Redesigning an antibody Fv against a fungal glutathione peroxidase

The antibody covered a patch of a Basidiomycota glutathione peroxidase made of a short strand, the loop leading into it, and parts of the surrounding helices. This surface was largely polar, offering amides, histidines, charged groups and exposed backbone, with a few aliphatic side chains among them. The structures described here were computed, and each change in binding reflects a model's assessment of the interface rather than a measurement.

Target sequence: MTSEEIKKKVEDAINDHAIVAFTKSHCPYCKATKKTFEELNKEIHVVELDQCEDGAEIQAYLKTKTGQGTVPNIFIHQNHIGGNSDLQKLKEEGELLKMFH

Starting antibody: VH: EVKLVESGGGLVQPGGSLSLSCAASGFTFSHYAMTWVRQPPGKALEWLALIRNKALGETTEYSASVKGRFTISRDNSQSILYLQMNALRAEDSATYYCTRRQSLVIPSPYWGQGTTLTVSS VL: DIQMTQSPASLSVSVGETVTITCRATKNIHYYLAWYQQKQGRSPQLLVYAASNLADGVPSRFSGSGSGTQFSLRINSLQSEDFGNYYCQHAGLFTWTFGGGTKLEIK

This is the structural model for those sequences.
């Protein structure tokens, strides 16, 4: 894919879904993220980077877009939330549920 | 290329009102939170206000110094950020910048060139 | 509310010297701390985000460190273009706060 095709793919995923996480299938922090949203009964759109031909290019674009090169890379209503530790902090502070309106 | 261009600054008497604009281009404006920051001559940067992206309902936050007097708003169809300033005081004299919130991790990588407000009798 | 205390307020140093600027938060802000450089008559430019990551195009003589409530910006081997003002900033999802600034002057 071209760099513009990669950008479009990432932006479409973020725009088309209330909750999107870019993940890898064997990542324990990615599994923890999925469990957190499951416990909240929230649907999550998952893009598994290790199961895409363009996973490395997607991850590089996300680094440019957000400053985060790691997985999970989480967005809620197009807002960059960060990784699992950031999601857990937002939940512990009582701020996570505010983002679902 | 991301561009932010502020306009609308000028000379205003104390107690007066003024509206600033920030024209945005090079990105999908409605997807980003936007902020206003000011800097009085020779003084520090001061954050003033934030408006969230469309998907979060364009909710707003204000610093205590301007809450009740200033209103941040946005026109997503025209990609314009606004700052309505009322009850202006001498200490509001500053250069005003708009900025785009990039992400949780990267707060303000893009700034406009600023527009200058002078509040003087 | 979170307050950012930045020190020193000014420094007078020579080209080639090394400086450290500090920023203290009144609450734990984890790593959500950025540094900006502002040259006279220009808009601020992002130097460091997430306490220690250099923004694109920033020379490696700049480095950020710290977490929680104590943060530092270090500039090794100062160049003539490094003189100006430096600001720390905390930004979260709901709040923004700048430090008071540090003026870095040529000696």
């Amino acid at each position: 894919m071209t760099s513009e095709e990669i950008k479009k793919k990432v932006e479409d995923a973020i725009n088309d879904h209330a909750i999107v996480a870019f993940t890898k299938s064997h990542c324990p922090y990615c599994k923890a993220t999925k469990k957190t949203f499951e416990e909240l009964n929230k649907e999550i759109h998952v893009v598994e980077l290790d199961q895409c031909e363009d996973g490395a290019e997607i991850q590089a674009y996300l680094k440019t877009k957000t400053g985060q090169g790691t997985v999970p890379n989480i967005f809620i209503h197009q807002n960059h939330i960060g990784g699992n530790s950031d999601l857990q902090k937002l939940k512990e502070e009582g701020e996570l549920l505010k983002m679902f309106h | 290329e991301v561009k932010l261009v502020e306009s609308g600054g000028g000379l205003v008497q104390p107690g007066g009102s003024l509206s600033l604009s920030c024209a945005a281009s090079g990105f999908t404006f409605s997807h980003y939170a936007m902020t206003w920051v000011r800097q009085p001559p020779g003084k520090a940067l001061e954050w003033l206000a934030l408006i969230r992206n469309k998907a979060l309902g364009e909710t707003t936050e204000y610093s205590a110094s301007v809450k009740g007097r200033f209103t941040i708003s946005r026109d997503n169809s025209q990609s314009i950020l606004y700052l309505q300033m009322n009850a202006l005081r001498a200490e509001d004299s500053a250069t005003y910048y708009c900025t785009r919130r990039q992400s949780l991790v990267i707060p303000s990588p893009y700034w406009g060139q600023g527009t200058t407000l002078t509040v003087s009798s | 509310d979170i307050q950012m205390t930045q020190s020193p307020a000014s420094l007078s140093v020579s080209v080639g010297e090394t400086v450290t600027i500090t920023c203290r938060a009144t609450k734990n802000i984890h790593y959500y701390l950025a540094w900006y450089q502002q040259k006279q008559g220009r808009s601020p430019q992002l130097l460091v985000y997430a306490a220690s990551n250099l923004a694109d195009g920033v020379p490696s003589r700049f480095s950020g460190s710290g977490s929680g409530t104590q943060f530092s910006l270090r500039i090794n081997s100062l160049q003539s273009e490094d003189f100006g003002n430096y600001y720390c900033q905390h930004a979260g999802l709901f709040t923004w706060t700048f430090g008071g600034g540090t003026k870095l002057e040529i000696k």

Residues are numbered sequentially along each chain, not by an antibody numbering scheme. In the starting complex, heavy-chain CDR-H1 met target Asn15 and Gln78, CDR-H2 lay along target His77 to Asn79, and CDR-H3 reached from target Lys65 and Thr66 across to His80 and Asp86. The light chain touched target Gly67, Asp86, Leu90 and Glu95. Each mutant was made from the best design so far and compared with it.

Mutant 1. Heavy-chain Leu56Ile + Ile106Thr was predicted to destabilize the complex severely. Leu56, in CDR-H2, had rested against target His77, Asn79 and Met99, and Ile106, in CDR-H3, against target Thr66 and Gly67. The mutant could not be placed reliably on the target, so its contacts were unknown. Isoleucine branches closer to the backbone than leucine, and threonine is smaller and more polar than isoleucine, so either substitution might have spoiled the packing.

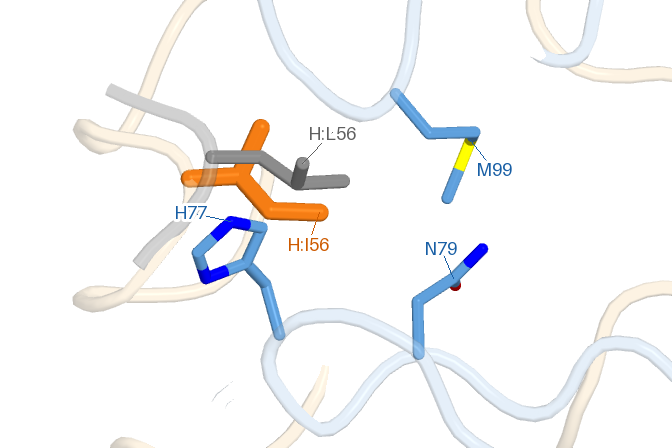
Heavy-chain Leu56Ile beside target His77, Asn79 and Met99, with the old side chain in gray, the new one in orange and target residues in blue. The close-ups each come from a single predicted structure, whose polar contacts are dashed; some don't hold up in repeat predictions, and the text doesn't count them.

Mutant 2. Heavy-chain Ser103Leu, in CDR-H3, ranked far worse. The serine had formed a hydrogen bond to the backbone of target Thr66 while sitting against Thr66 and His80. With leucine, no dependable binding mode emerged. A leucine side chain is bulkier and cannot hydrogen bond, which suggested that the site depended on serine's small size, its hydroxyl, or both.

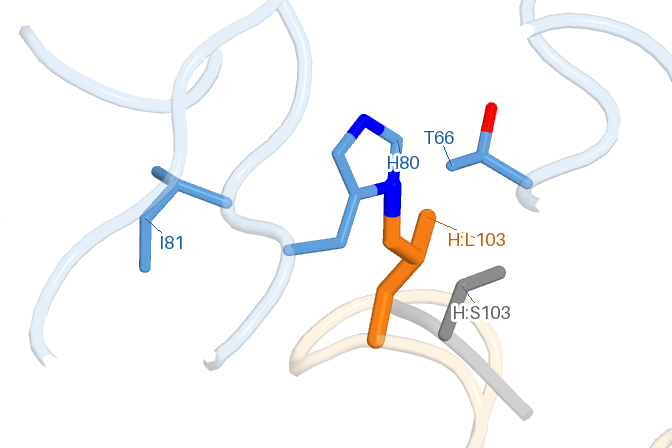
Heavy-chain Ser103Leu with target Thr66, His80 and Ile81.

Mutant 3. Heavy-chain Ala55Ser + Ser103Thr was predicted to be highly damaging. Ala55, in CDR-H2, had lain against target His77, and serine added a polar group at that contact. Threonine kept a hydroxyl at position 103 but brought a methyl group that may have crowded target Thr66 or His80. Both substitutions were conservative, yet together they left the docking uncertain, and their effects could not be separated.

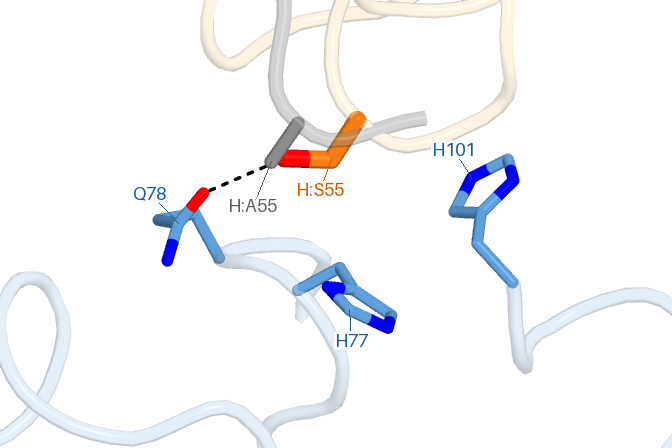
Heavy-chain Ala55Ser with target His77, Gln78 and His101.

Mutant 4. Heavy-chain Ala55Gln + light-chain Phe94Arg ranked much worse and gave no trustworthy complex. A long amide replaced the small side chain next to target His77. In CDR-L3, Phe94 had leaned on target Glu95, so arginine might have been expected to form a salt bridge. Any such attraction was not enough to sustain this pair of substitutions.

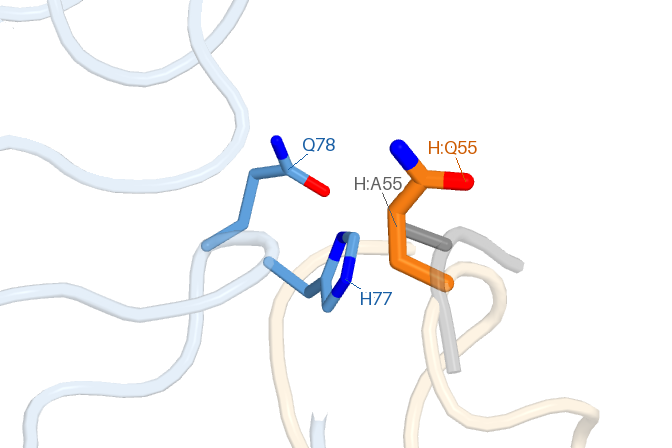
Heavy-chain Ala55Gln with target His77 and Gln78.

Mutant 5. Heavy-chain Ser30Asn was predicted to be tolerated, ranking about level with the starting design. Ser30, in CDR-H1, had made no persistent contact, and the asparagine only grazed target Gln78. A polar exchange at the rim apparently cost little and added little, and it was not kept.

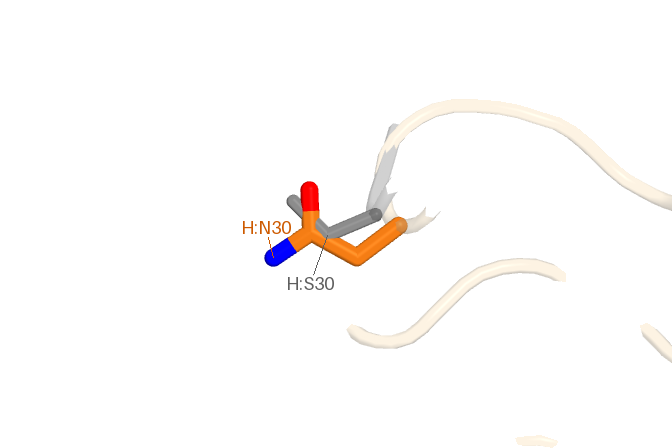
Heavy-chain Ser30Asn, with no target residue near enough to be drawn.

Mutant 6. For heavy-chain Ser103Met + light-chain Ile29Val, the prediction was a strongly destabilized complex, with no well-defined arrangement of the partners. Ile29, in CDR-L1, had no lasting contact with the target, whereas methionine removed the hydroxyl beside target Thr66. By analogy with mutant 2, the heavy-chain substitution was the likelier cause, although an effect of valine on its own loop could not be excluded.

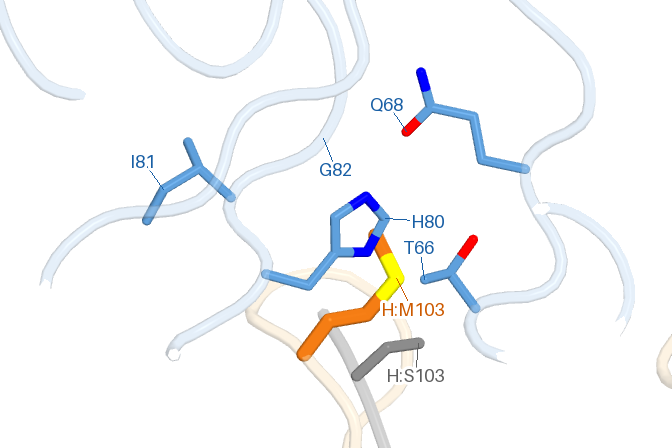
Heavy-chain Ser103Met with target Thr66, Gln68, His80, Ile81 and Gly82.

Mutant 7. Heavy-chain Ser103Arg was predicted to be severely damaging. Arginine is a good hydrogen bond donor, and the acidic target Asp86 lay nearby, but the antibody no longer found a convincing position. The long side chain probably could not fit where serine had nestled against target Thr66 and His80.

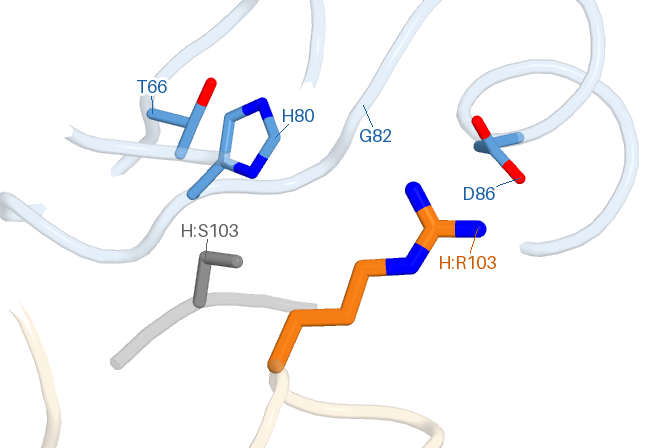
Heavy-chain Ser103Arg with target Thr66, His80, Gly82 and Asp86.

Mutant 8. Heavy-chain Ala55Gly + Leu56Lys ranked far worse, and its interface could not be modelled with confidence. Glycine removed the methyl group touching target His77 and may have loosened CDR-H2. Lysine put a charge where leucine had covered target His77, Asn79 and Met99. A loss of nonpolar packing at either position was a plausible explanation.

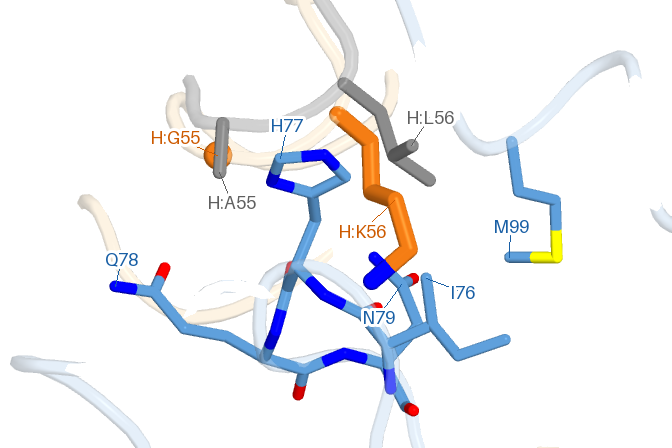
Heavy-chain Ala55Gly + Leu56Lys with target Ile76, His77, Gln78, Asn79 and Met99.

Mutant 9. Heavy-chain Ser103Asp was predicted to destabilize the complex greatly, leaving no reliable contacts to inspect. Aspartate is short and polar, but it is larger than serine and normally cannot donate a side-chain hydrogen bond. It may have been a poor partner for the backbone of target Thr66, and its charge would be costly to bury.

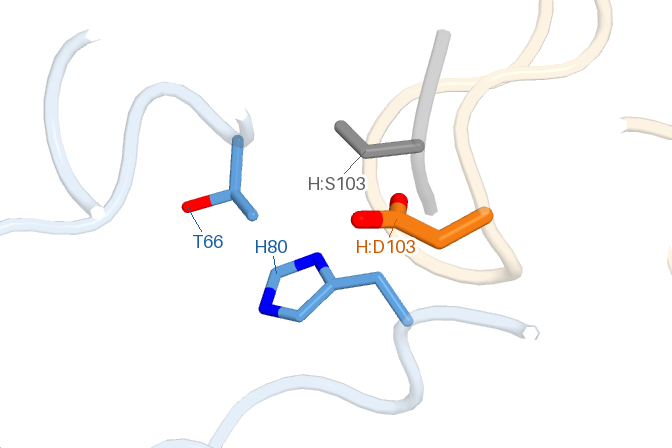
Heavy-chain Ser103Asp with target Thr66 and His80.

Mutant 10. Heavy-chain Ser30Gln was predicted to be advantageous and became the best design so far. Neither serine nor glutamine held a steady contact with the target. New packing appeared elsewhere, between heavy-chain Leu104 and target Ile81 and between light-chain His30 and target Lys89. The antibody may have settled a little differently, but local contacts did not explain why glutamine helped when asparagine had not.

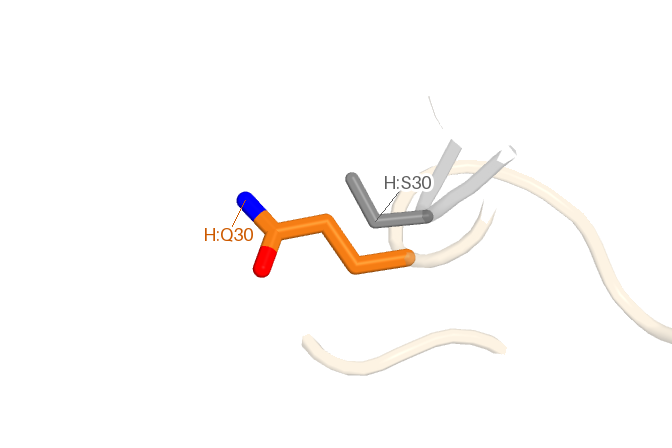
Heavy-chain Ser30Gln, with no target residue within drawing distance.

Mutant 11. Light-chain Leu93Tyr + Phe94Met ranked worse and was dropped. In the best design so far, Leu93 of CDR-L3 lay against target Leu90 and Met99, while Phe94 just brushed target Asn79 and Met99. Tyrosine kept the leucine's partners and also reached target Glu95, and methionine lay against Glu95 instead of the phenylalanine's partners. Covering a carboxylate without balancing its charge may have been unfavorable, though neither substitution was tested alone.

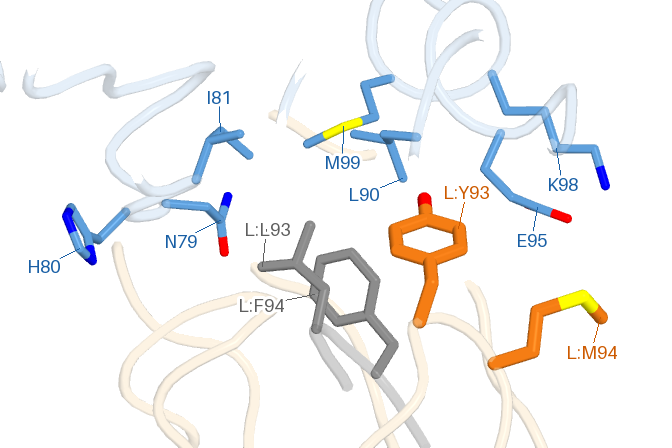
Light-chain Leu93Tyr + Phe94Met with target residues including Asn79, Leu90, Glu95 and Met99.

Mutant 12. Heavy-chain Asn53Ser + Ile106Val was predicted to be very damaging. Asn53, in CDR-H2, had hydrogen bonded to the backbone of target His77 and to target Gln78 and Asn79. Serine was probably too short to reproduce this network, which drew on an amide able both to donate and to accept. Valine also trimmed the side chain lying on target Thr66 and Gly67. No credible docking remained, and either loss could have contributed.

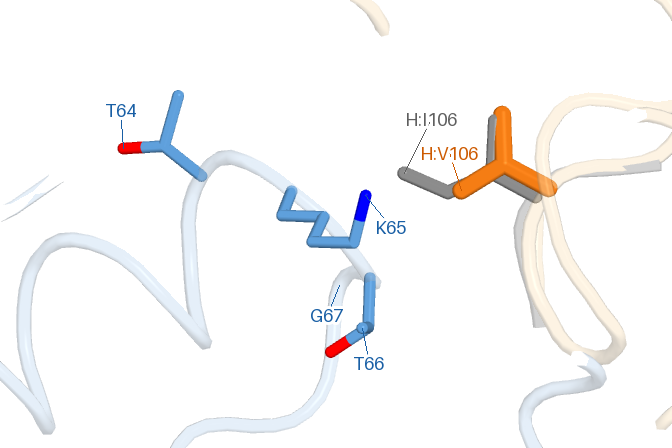
Heavy-chain Ile106Val with target Thr64, Lys65, Thr66 and Gly67.

Mutant 13. Heavy-chain Glu58Asp + Pro109Gly was predicted to stabilize the complex, and both substitutions were carried forward with Ser30Gln. Neither position, in CDR-H2 and CDR-H3 respectively, touched the target consistently before or after. Elsewhere, heavy-chain Gln102 gained a hydrogen bond to the backbone of target Thr64, light-chain His30 gained one to target Glu93, and light-chain Tyr32 settled against target Asp86. In exchange, heavy-chain Asn53 lost its bond to target Gln78, and heavy-chain Val105 and Ile106 lost their respective packing with target Gly67 and Thr66. Replacing rigid proline with flexible glycine may have let CDR-H3 readjust, but the shorter acid could also have mattered.

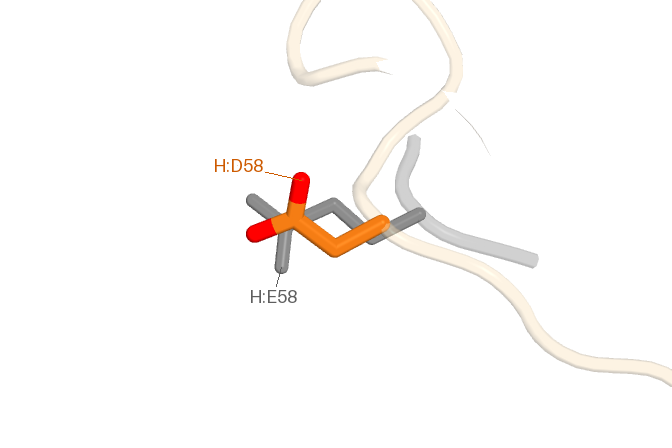
Heavy-chain Glu58Asp, with no target residue close enough to appear.

Mutant 14. Heavy-chain Ser103Gln ranked far worse than the best design so far. The serine had still been bonded to the backbone of target Thr66 and pressed against His80, and without it the binding mode became uncertain. Because glutamine is neutral and can hydrogen bond, the result suggested that polarity could not compensate for extra length here.

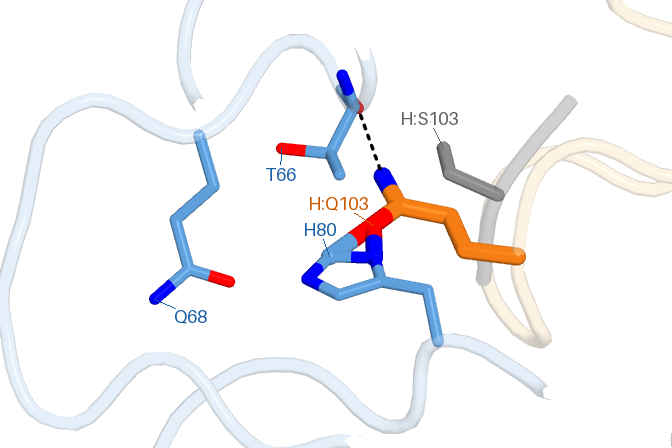
Heavy-chain Ser103Gln with target Thr66, Gln68 and His80.

Mutant 15. Light-chain His30Trp + Trp96Ala ranked better, and both substitutions were kept. In CDR-L1, His30 had lain against target Lys89 and hydrogen bonded to target Glu93. Tryptophan gave up that bond but retained the Lys89 contact, where its broad ring may have suited the lysine's aliphatic stem and positive tip. Position 96, in CDR-L3, had no stable target contact in either form, although removing so large a side chain could have reshaped the loop. Consistent with this, light-chain Phe94 gained packing with target Asn79, while light-chain Leu93 lost contact with target Ile81. The benefit could be assigned only to the pair.

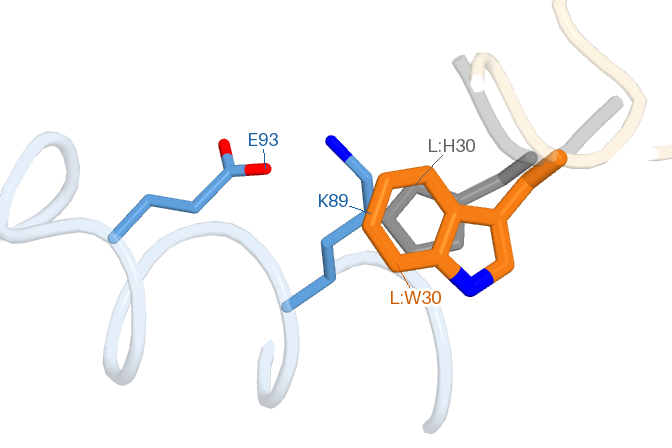
Light-chain His30Trp with target Lys89 and Glu93.

Mutant 16. Heavy-chain Leu104His was predicted to be tolerated, with no clear gain, and was not adopted. Leu104, in CDR-H3, had packed against target His80, Ile81 and Asp86, and its backbone had hydrogen bonded to His80. Histidine preserved all of this, touched target Gly82, and added side-chain hydrogen bonds to target His80 and Asp86. Those bonds may only have repaid the cost of taking a polar ring out of water.

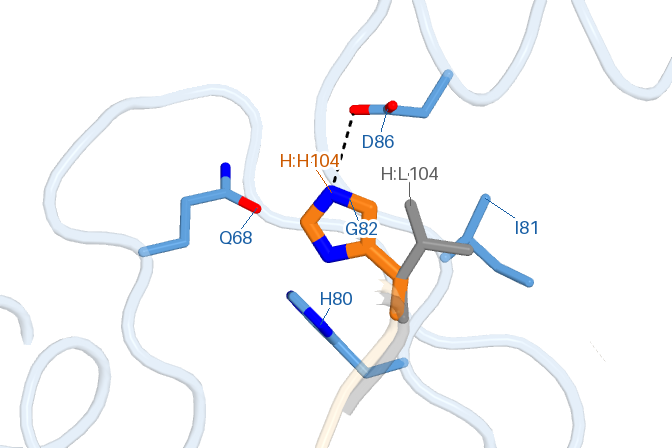
Heavy-chain Leu104His with target Gln68, His80, Ile81, Gly82 and Asp86.

Mutant 17. Heavy-chain Ala55Gln + Ser103His was predicted to destabilize the complex severely, and its placement on the target was unresolved. Ala55 had rested on target His77 and made a backbone hydrogen bond to target His101, while Ser103 had held its place at target Thr66 and His80. Both substitutions enlarged small contact residues. Crowding at position 103 would fit the earlier mutants, but the glutamine may have added to the harm.

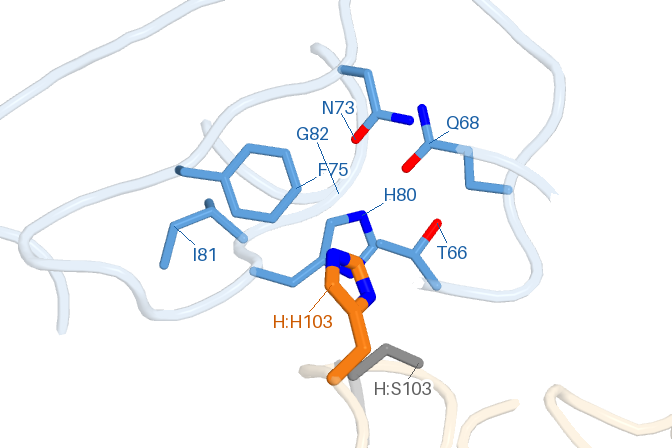
Heavy-chain Ser103His with target residues including Thr66, Gln68, Phe75 and His80.

The best design overall was mutant 15, which carried heavy-chain Ser30Gln + Glu58Asp + Pro109Gly and light-chain His30Trp + Trp96Ala. It ranked far better than the starting antibody, and its interface was predicted with confidence.

Final antibody: VH: EVKLVESGGGLVQPGGSLSLSCAASGFTFQHYAMTWVRQPPGKALEWLALIRNKALGDTTEYSASVKGRFTISRDNSQSILYLQMNALRAEDSATYYCTRRQSLVIPSGYWGQGTTLTVSS VL: DIQMTQSPASLSVSVGETVTITCRATKNIWYYLAWYQQKQGRSPQLLVYAASNLADGVPSRFSGSGSGTQFSLRINSLQSEDFGNYYCQHAGLFTATFGGGTKLEIK

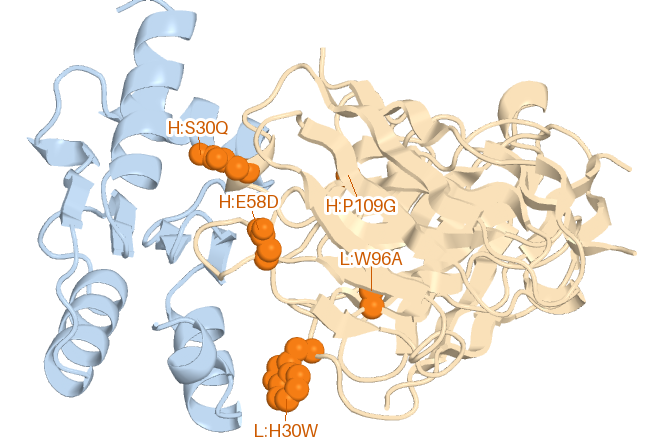
The whole final complex, with the target in pale blue, the antibody in pale orange and the side chains that differ from the start as orange spheres.

Against this target, the predictions favored a closely fitted heavy-chain core. The clearest preference was for a small hydroxyl side chain, Ser103, at the backbone of target Thr66. Leucine, arginine, aspartate and glutamine were each predicted to be highly damaging there on their own. Next to it, heavy-chain position 104 accepted either leucine or histidine against target His80, Ile81 and Asp86. In CDR-H2, the favored combination was the amide of Asn53 along target His77 to Asn79, a small Ala55, and a nonpolar Leu56 against target His77 and Met99, although these positions were changed only in double mutants. Heavy-chain His31, Tyr32 and Gln102 supplied further modelled hydrogen bonds but were never varied.

On the light chain, the predictions favored an aromatic residue at position 30 against target Lys89, with tryptophan preferred when accompanied by Ala96, and the hydrophobic Leu93 and Phe94 against target Leu90 and Met99. Light-chain Tyr31 and Tyr32 bonded to target Asp86, and Tyr49 to target Lys63 and Gly67, though their importance was untested. Overall, the predictions argued against adding bulk or charge at heavy-chain position 103, disturbing the CDR-H2 contacts, or assuming that extra hydrogen bonds must help. They favored keeping the core intact and varying residues at the rim or outside the contact surface, where all the computed gains arose.